The target is a bacterial SnoaL-like domain-containing protein: MDRREEIIRRWFRMWLEKEDRGMETVFDEDAVYVESWGPEYRGRERIRLWFQEWNTRGTVRRWDIRQFFHKDAQTVVEWYFQNAMDDGRQEIFEGMSLIRWTEEGKIAFLQEFGCNVNRYDPYRDGPEPRFRSEGAAWF

The starting design is a 70-residue helical minibinder: SREKIERKRKNLKFFVYIVENFGVEAAKKLAKTNSLISYYYTSVAHILGEEGVGKLVSSDVEYLLEEMLR

Co-folded model of the target and the binder:
Amino acid sequence: MDRREEIIRRWFRMWLEKEDRGMETVFDEDAVYVESWGPEYRGRERIRLWFQEWNTRGTVRRWDIRQFFHKDAQTVVEWYFQNAMDDGRQEIFEGMSLIRWTEEGKIAFLQEFGCNVNRYDPYRDGPEPRFRSEGAAWF
Amino acid sequence: SREKIERKRKNLKFFVYIVENFGVEAAKKLAKTNSLISYYYTSVAHILGEEGVGKLVSSDVEYLLEEMLR
Repeated sequence: MDRREEIIRRWFRMWLEKEDRGMETVFDEDAVYVESWGPEYRGRERIRLWFQEWNTRGTVRRWDIRQFFHKDAQTVVEWYFQNAMDDGRQEIFEGMSLIRWTEEGKIAFLQEFGCNVNRYDPYRDGPEPRFRSEGAAWF
Repeated sequence: SREKIERKRKNLKFFVYIVENFGVEAAKKLAKTNSLISYYYTSVAHILGEEGVGKLVSSDVEYLLEEMLR
């Protein structure tokens, strides 16, 4: 049972349950969290503020871990994410988080790399393709 | 736009980071389930060939970015 994987699962579970279940055990006091689309949260208390505020506007429906890769003090976790925002929007992302750990085993830095889920077979129904009209937002 | 180019640069750097640090087999596994990695794997393999993907280093990023934006 990998301690780093347990911490990452705890972080994901906090979002799924909308409850802070030990932010101090997950993030270093000076941790930096970078979302794939630009927002950057410097320090555990700013991460806590984001967690609290975001959850007043939406709900994380899924945040499934697909696999982990570890090397030295670094981890990459691949995930699948779905939300439902209070204004009716729904978003589905695939992505990864690059994580660097402190010597004490807390997250020092986390950067997300994500994209809209846009896989499909345009030829599923035959040789005449059916392409979606939406653009690729993350490529 | 500059924003789109920087996003591609960031994501391409991460793809190369995956290959450098975890190997091409990890990249292949990720490409099966992750659209971002699938896109960059396919794009880079198109430019460099399948064997070229396994030899990626950080200094390849700007060349690959230029090729992908052509």

The site lies mostly on the target's strands, where F69, V76, M96, L98 and F113 offer a nonpolar surface alongside the polar R66, K71, Q74, E78 and E94. Target loops add S36, R119, W138 and F139. The binder meets this surface with its first three helices. All structures and effects on binding described here are estimated by computation, and none has been tested in an experiment.

What happens with F22Q, which trades an aromatic ring in the binder's first helix for an amide? Predicted affinity is far lower. F22 lies against the target's F69, H70, K71 and V76, whereas the glutamine variant cannot be placed reliably on the target. A flexible, polar side chain is probably a poor substitute for the broad nonpolar face of the ring.

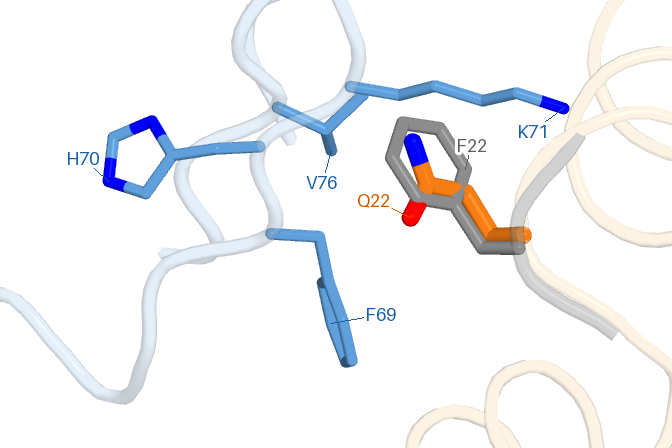
F22Q is shown with the old side chain in gray, the new one in orange, and target residues F69, H70, K71 and V76 in blue. The close-ups each come from a single predicted structure, whose polar contacts are dashed; the text counts only contacts that most of the models share.

How about F22R+A31D, with a positive charge at that same position and a negative one in the second helix? The pair is predicted to weaken binding greatly, and no dependable bound arrangement emerges. Binder A31 has no consistent contact with the target, so suspicion falls on the loss of the F22 ring, although this variant cannot separate the two edits.

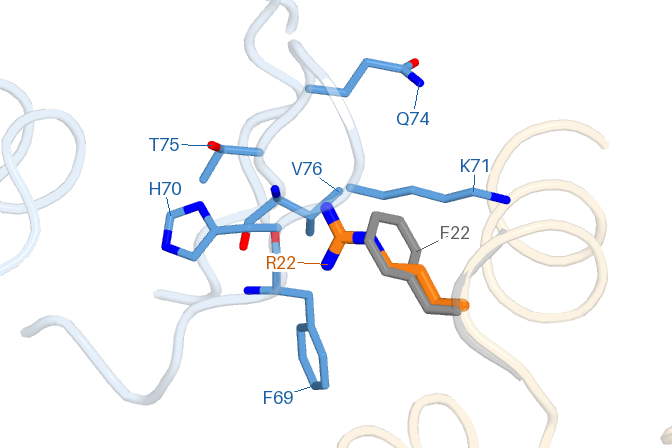
F22R, overlaid on the earlier design's pose, appears with target residues F69, H70, K71 and V76.

What does A31Q+N34Y do, enlarging side chains in the second helix and the loop after it? It lowers predicted affinity. Binder position 31 still has no lasting partner. Where N34 only grazes the target, Y34 rests on the target's E94, G95 and M96 and hydrogen bonds to the backbone of its F113. The backbone of binder T33 also gains a bond to target R119. However, binder F14 loses contact with target V76, and binder L36 with target G114, so making room for the tyrosine may disturb packing elsewhere.

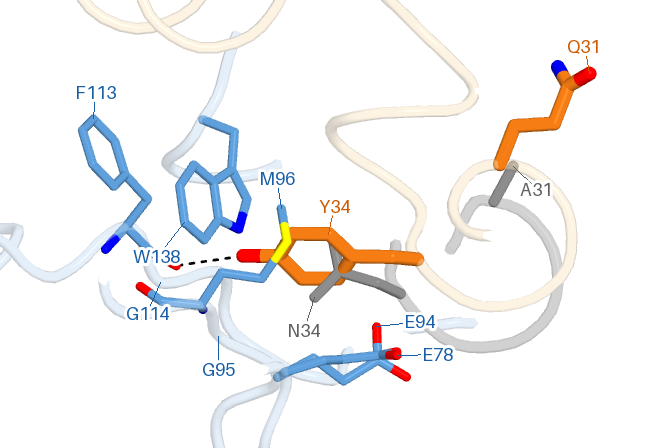
N34Y and A31Q are shown with target residues including E94, G95, M96, F113 and G114.

Suppose the edits are L30W+Y39F, in the second and third helices: what then? Predicted affinity is much lower, and the modeled complex becomes uncertain. Binder L30 sits among the target's Q67, F69, E78 and M96, while binder Y39 makes no persistent contact in the starting design. Tryptophan may be too bulky for the leucine's place, but a contribution from Y39F cannot be excluded.

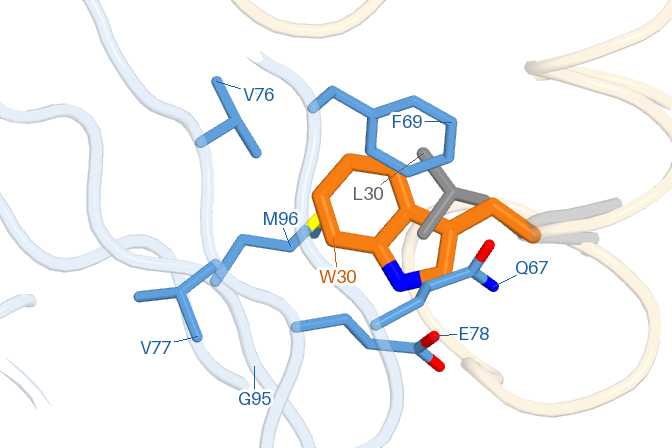
L30W is superimposed on the earlier design's pose, with target residues including Q67, F69, E78 and M96.

How does F22V fare, keeping the position nonpolar while shrinking it? This edit is predicted to weaken binding. Valine still reaches target F69, but gives up the contacts that phenylalanine makes with H70, K71 and V76. A new backbone hydrogen bond from binder T33 to target R119 apparently does not compensate. The loss is milder than with glutamine, suggesting that nonpolar character and reach both matter.

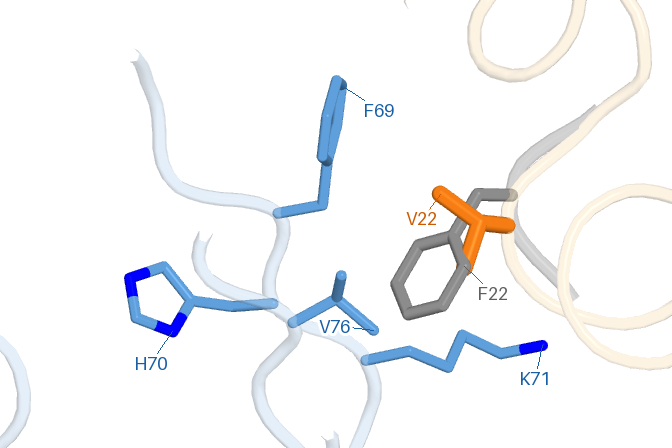
F22V is shown beside target residues F69, H70, K71 and V76.

And what of F22R on its own? Predicted affinity is far lower than for the starting design, which remains the best design so far. The ring's contacts with the target's F69, H70, K71 and V76 give way to a complex with no convincing arrangement. Arginine is long, but its charge and flexibility seem ill suited to a nonpolar patch beside target K71. It produces a large predicted loss even without A31D.

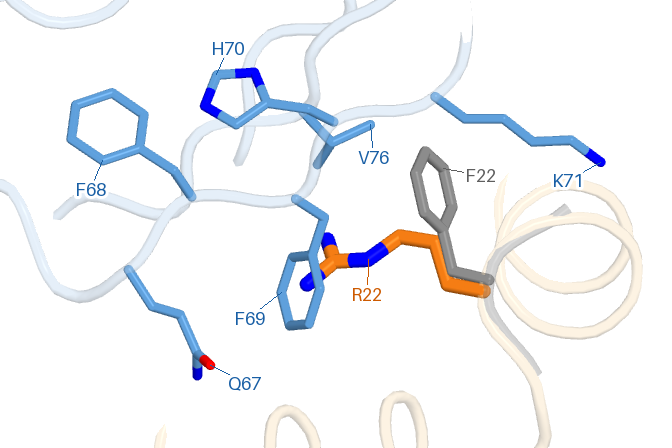
F22R alone is laid onto the earlier design's pose, near target residues F69, H70, K71 and V76.

What follows from F22W, which puts a larger ring system there? Predicted affinity is higher, and this variant becomes the best design so far. Tryptophan keeps the contacts with target F69, H70, K71 and V76, and adds a hydrogen bond to the backbone of H70. Its indole combines a flat aromatic face with an NH donor that phenylalanine lacks, which plausibly accounts for the gain.

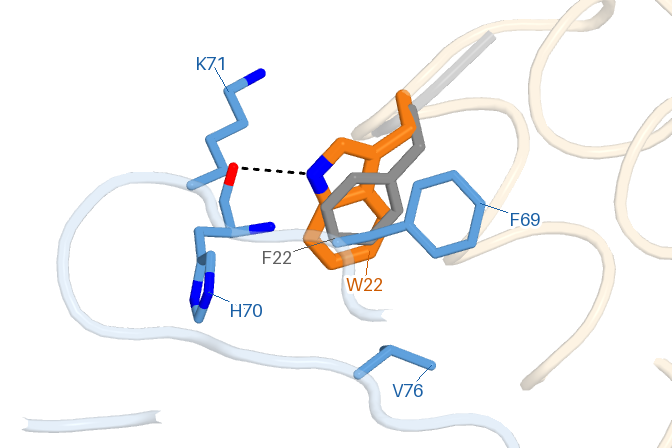
F22W appears with target residues F69, H70, K71 and V76.

With W22 carried forward, what is the effect of A26Y in the second helix? It is predicted to weaken binding severely. The methyl group of binder A26 sits directly against target F69, and with tyrosine there the binder has no trustworthy placement. The likely reason is space: where a helix passes this close to the target, a large ring could force the surfaces apart.

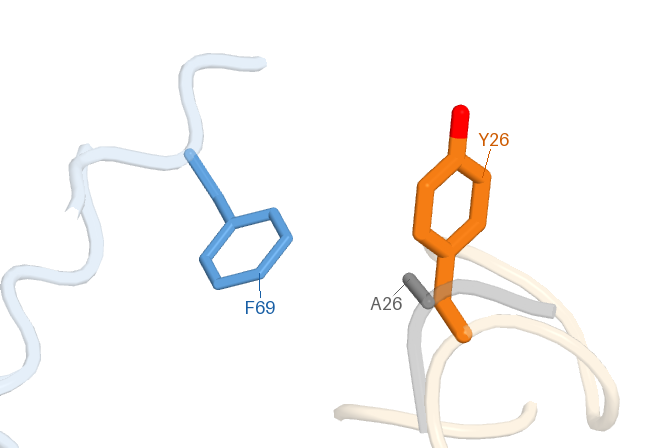
A26Y is shown with target residue F69.

Where does N34S, a smaller polar residue in the binder's loop, leave the design? Predicted affinity is about the same, so N34 stays. Asparagine only brushes the target around R66, E78, M96 and R119, while S34 bonds to target R119 through its backbone. Such a bond needs no particular side chain, and either small polar residue seems to fit.

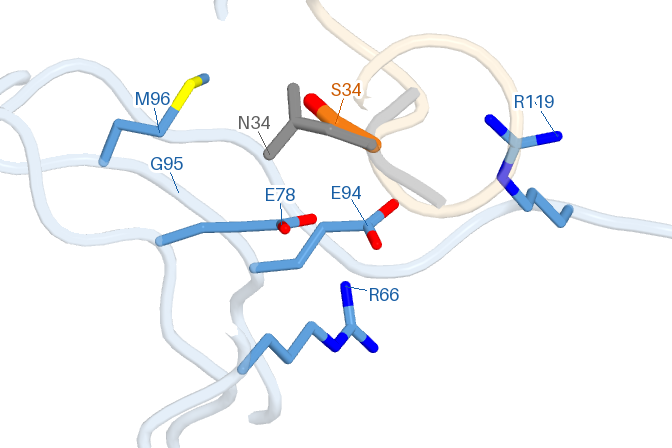
N34S is drawn among target residues R66, E78, E94, G95, M96 and R119.

What comes of Y39M in the third helix? There is essentially no change in predicted affinity, and the edit is not kept. In the best design so far, binder Y39 leans on target W138, and methionine does likewise. A flexible nonpolar chain can apparently supply this contact as well as a ring can.

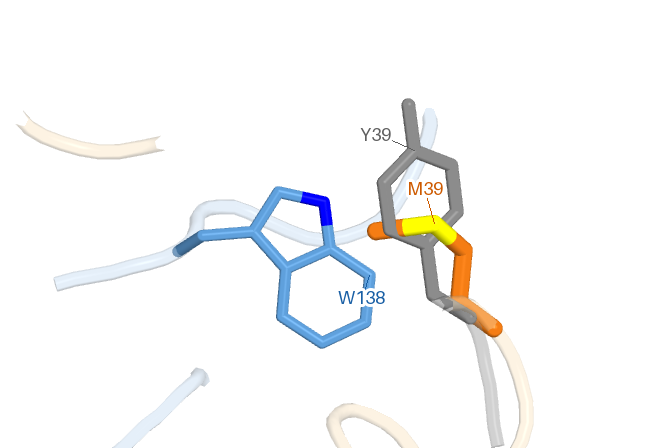
Y39M is shown next to target residue W138.

How does the second helix respond to L30V, which shortens a nonpolar side chain? Predicted affinity holds level, and leucine is retained. Valine keeps the contacts with target F69 and M96 but no longer reaches E78. Elsewhere, binder T33 settles against target R66, while binder N21 loses its backbone hydrogen bond to target K71. The nonpolar contacts that survive may be the ones that matter most at position 30.

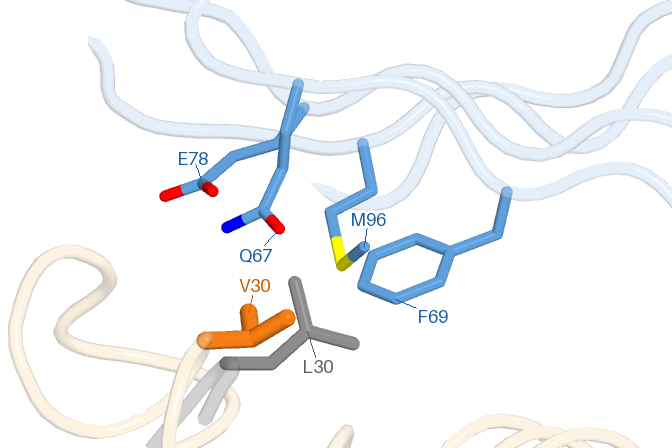
L30V appears with target residues Q67, F69, E78 and M96.

What if two neighbors in the third helix change together, as in S35W+L36I? The variant has far lower predicted affinity. Binder S35 hydrogen bonds to target E94 through both side chain and backbone, and touches W138; tryptophan abandons these contacts for target R119. Binder position 36 shifts from the target's F113 and W138 to G114 and C115. Either the lost polar anchor or the lost aromatic contacts could be responsible, since neither edit is tried alone.

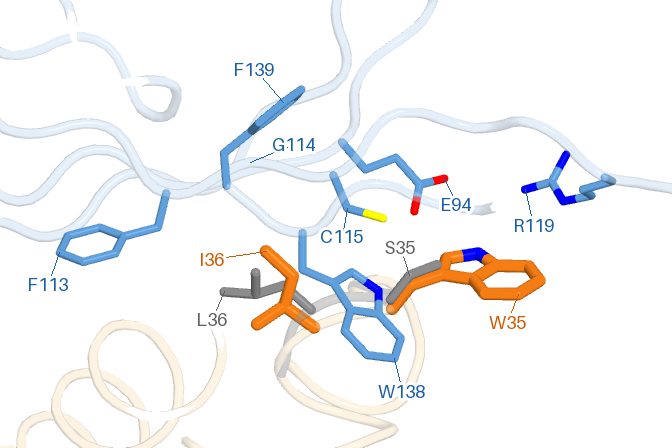
S35W and L36I are shown with target residues including E94, F113, G114, C115, R119 and W138.

Back in the first helix, what does Y17H bring? It is predicted to strengthen binding, and H17 joins W22 in the best design so far. Tyrosine and histidine both hydrogen bond to target Q74 and lie against target L98, so the contacts alone do not explain the difference. Perhaps the more compact ring makes the same interactions with better geometry.

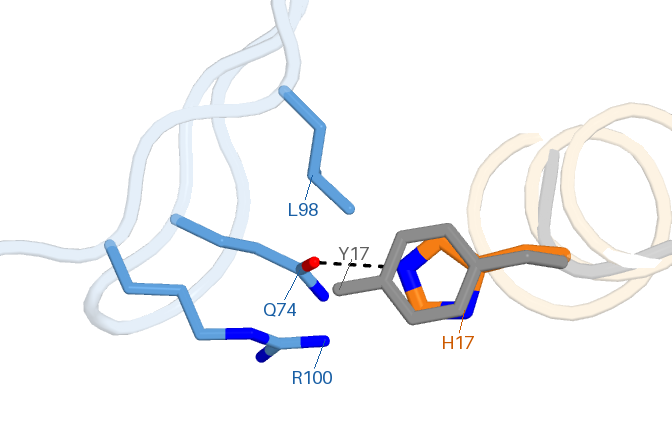
Y17H is drawn with target residues Q74, L98 and R100.

One helical turn along, what happens when N21Q lengthens an amide side chain by one carbon? Predicted affinity is little changed, and the best design so far keeps N21. Both residues touch target K71, bond to it through their backbone, and hydrogen bond to target Q74. Glutamine also rests against Q74, but that added contact brings no evident benefit.

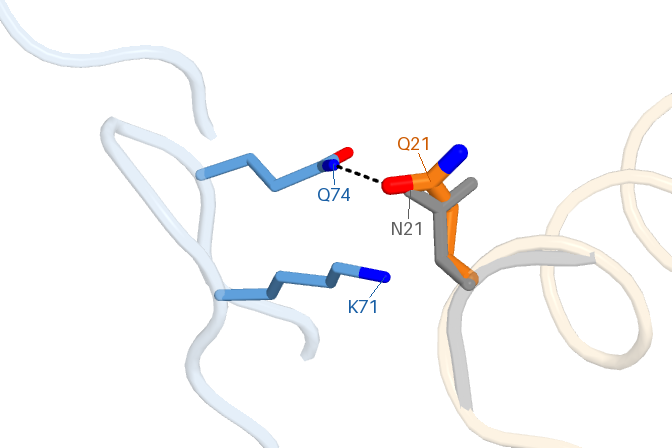
N21Q is shown beside target residues K71 and Q74.

What about Y63F, which removes a hydroxyl group in the binder's fifth helix? The variant matches the best design so far in predicted affinity and is set aside. Neither ring has a stable contact with the target, which fits the neutral result. A hydrogen bond appears between binder Y40 and the backbone of target F139, without a discernible overall effect.

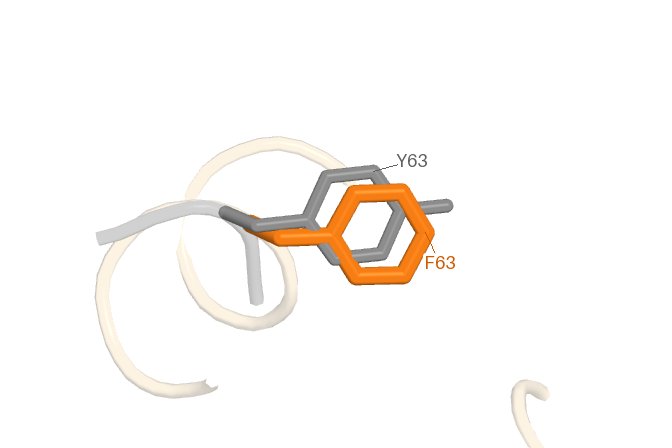
Y63F is shown with no target residue near enough to be drawn.

How does N21Q+W22F turn out, pairing the longer amide with a return to phenylalanine? Predicted affinity is higher, and both edits are carried forward. Q21 now only skims target K71 and Q74, without the hydrogen bonds of N21. F22 covers the same target residues as tryptophan but lacks its bond to H70. Meanwhile, binder K10 gains a hydrogen bond to the backbone of target F139, and binder K29 moves from target Q67 to F69.

The local losses hardly explain a gain, though a small shift of the whole binder might. Since N21Q is neutral beside W22, and tryptophan outperforms phenylalanine in the starting design, the preferred ring seems to depend on its neighbors at binder positions 17 and 21.

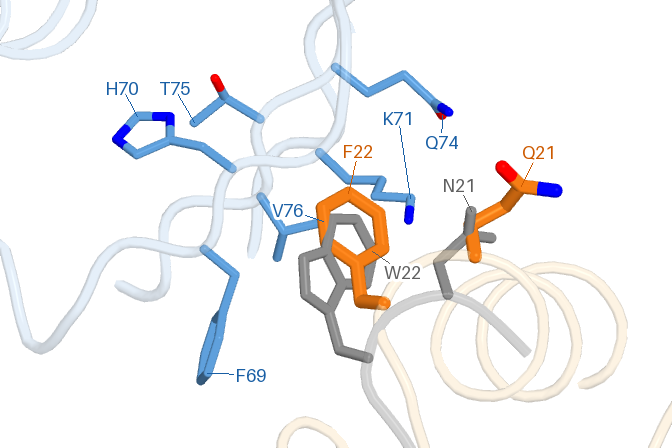
W22F and N21Q appear with target residues F69, H70, K71, Q74, T75 and V76.

What results from F14D, which places a short acidic side chain in the first helix? The edit is predicted to weaken binding drastically and is not kept. Binder F14 spans the target's V76, M96 and F113, whereas the aspartate variant yields no reliable model of the complex. Aspartate probably leaves this nonpolar surface poorly covered, and burying its charge there would be costly.

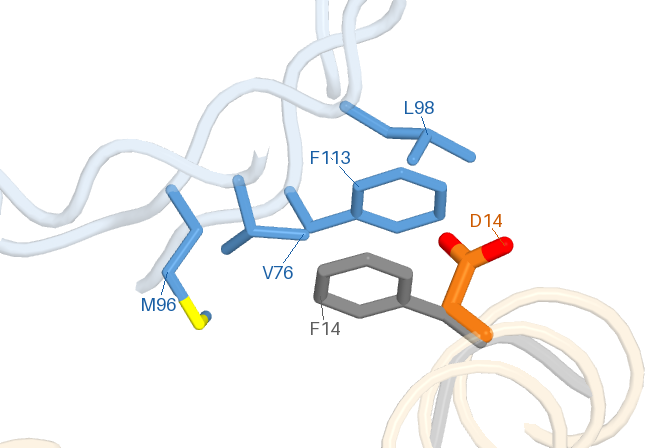
F14D is overlaid on the earlier design's pose, with target residues V76, M96, L98 and F113.

The best design overall carries Y17H+N21Q relative to the start, with position 22 back at phenylalanine. Its predicted affinity is far higher than that of the starting design, and its interface is modeled with confidence.

Its sequence is: SREKIERKRKNLKFFVHIVEQFGVEAAKKLAKTNSLISYYYTSVAHILGEEGVGKLVSSDVEYLLEEMLR

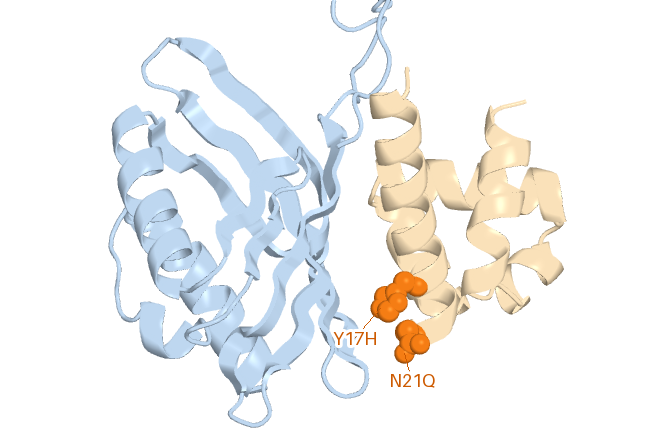
The whole final complex shows the target in pale blue and the binder in pale orange, with the side chains changed by Y17H and N21Q as orange spheres.

So what does this target want from a binder? The predictions favor nonpolar cover for its strands: binder F14 over target V76, M96 and F113, and an aromatic ring at binder position 22 against target F69, H70, K71 and V76. They favor a small residue at binder position 26 and a modest aliphatic one, leucine or valine, at 30. In the best design, binder L36 and I37 extend this cover over target M96, and either tyrosine or methionine at 39 can meet target W138.

Around that core, the favored design has compact polar partners: histidine at binder position 17 for target Q74, threonine at 33 for target E78, and serine at 35 for target E94, with binder K10 reaching the backbone of the target's loops. Glutamine at 21 is favored in combination with binder H17 and F22.

The predictions argue against aspartate at binder position 14, against glutamine, arginine or valine at 22, and against tyrosine at 26. Bulky rings at 30, 34 and 35 are also suspect, though each appears only alongside another edit. Across these variants, the predictions favor preserving the fit of the nonpolar core more consistently than adding hydrogen bonds.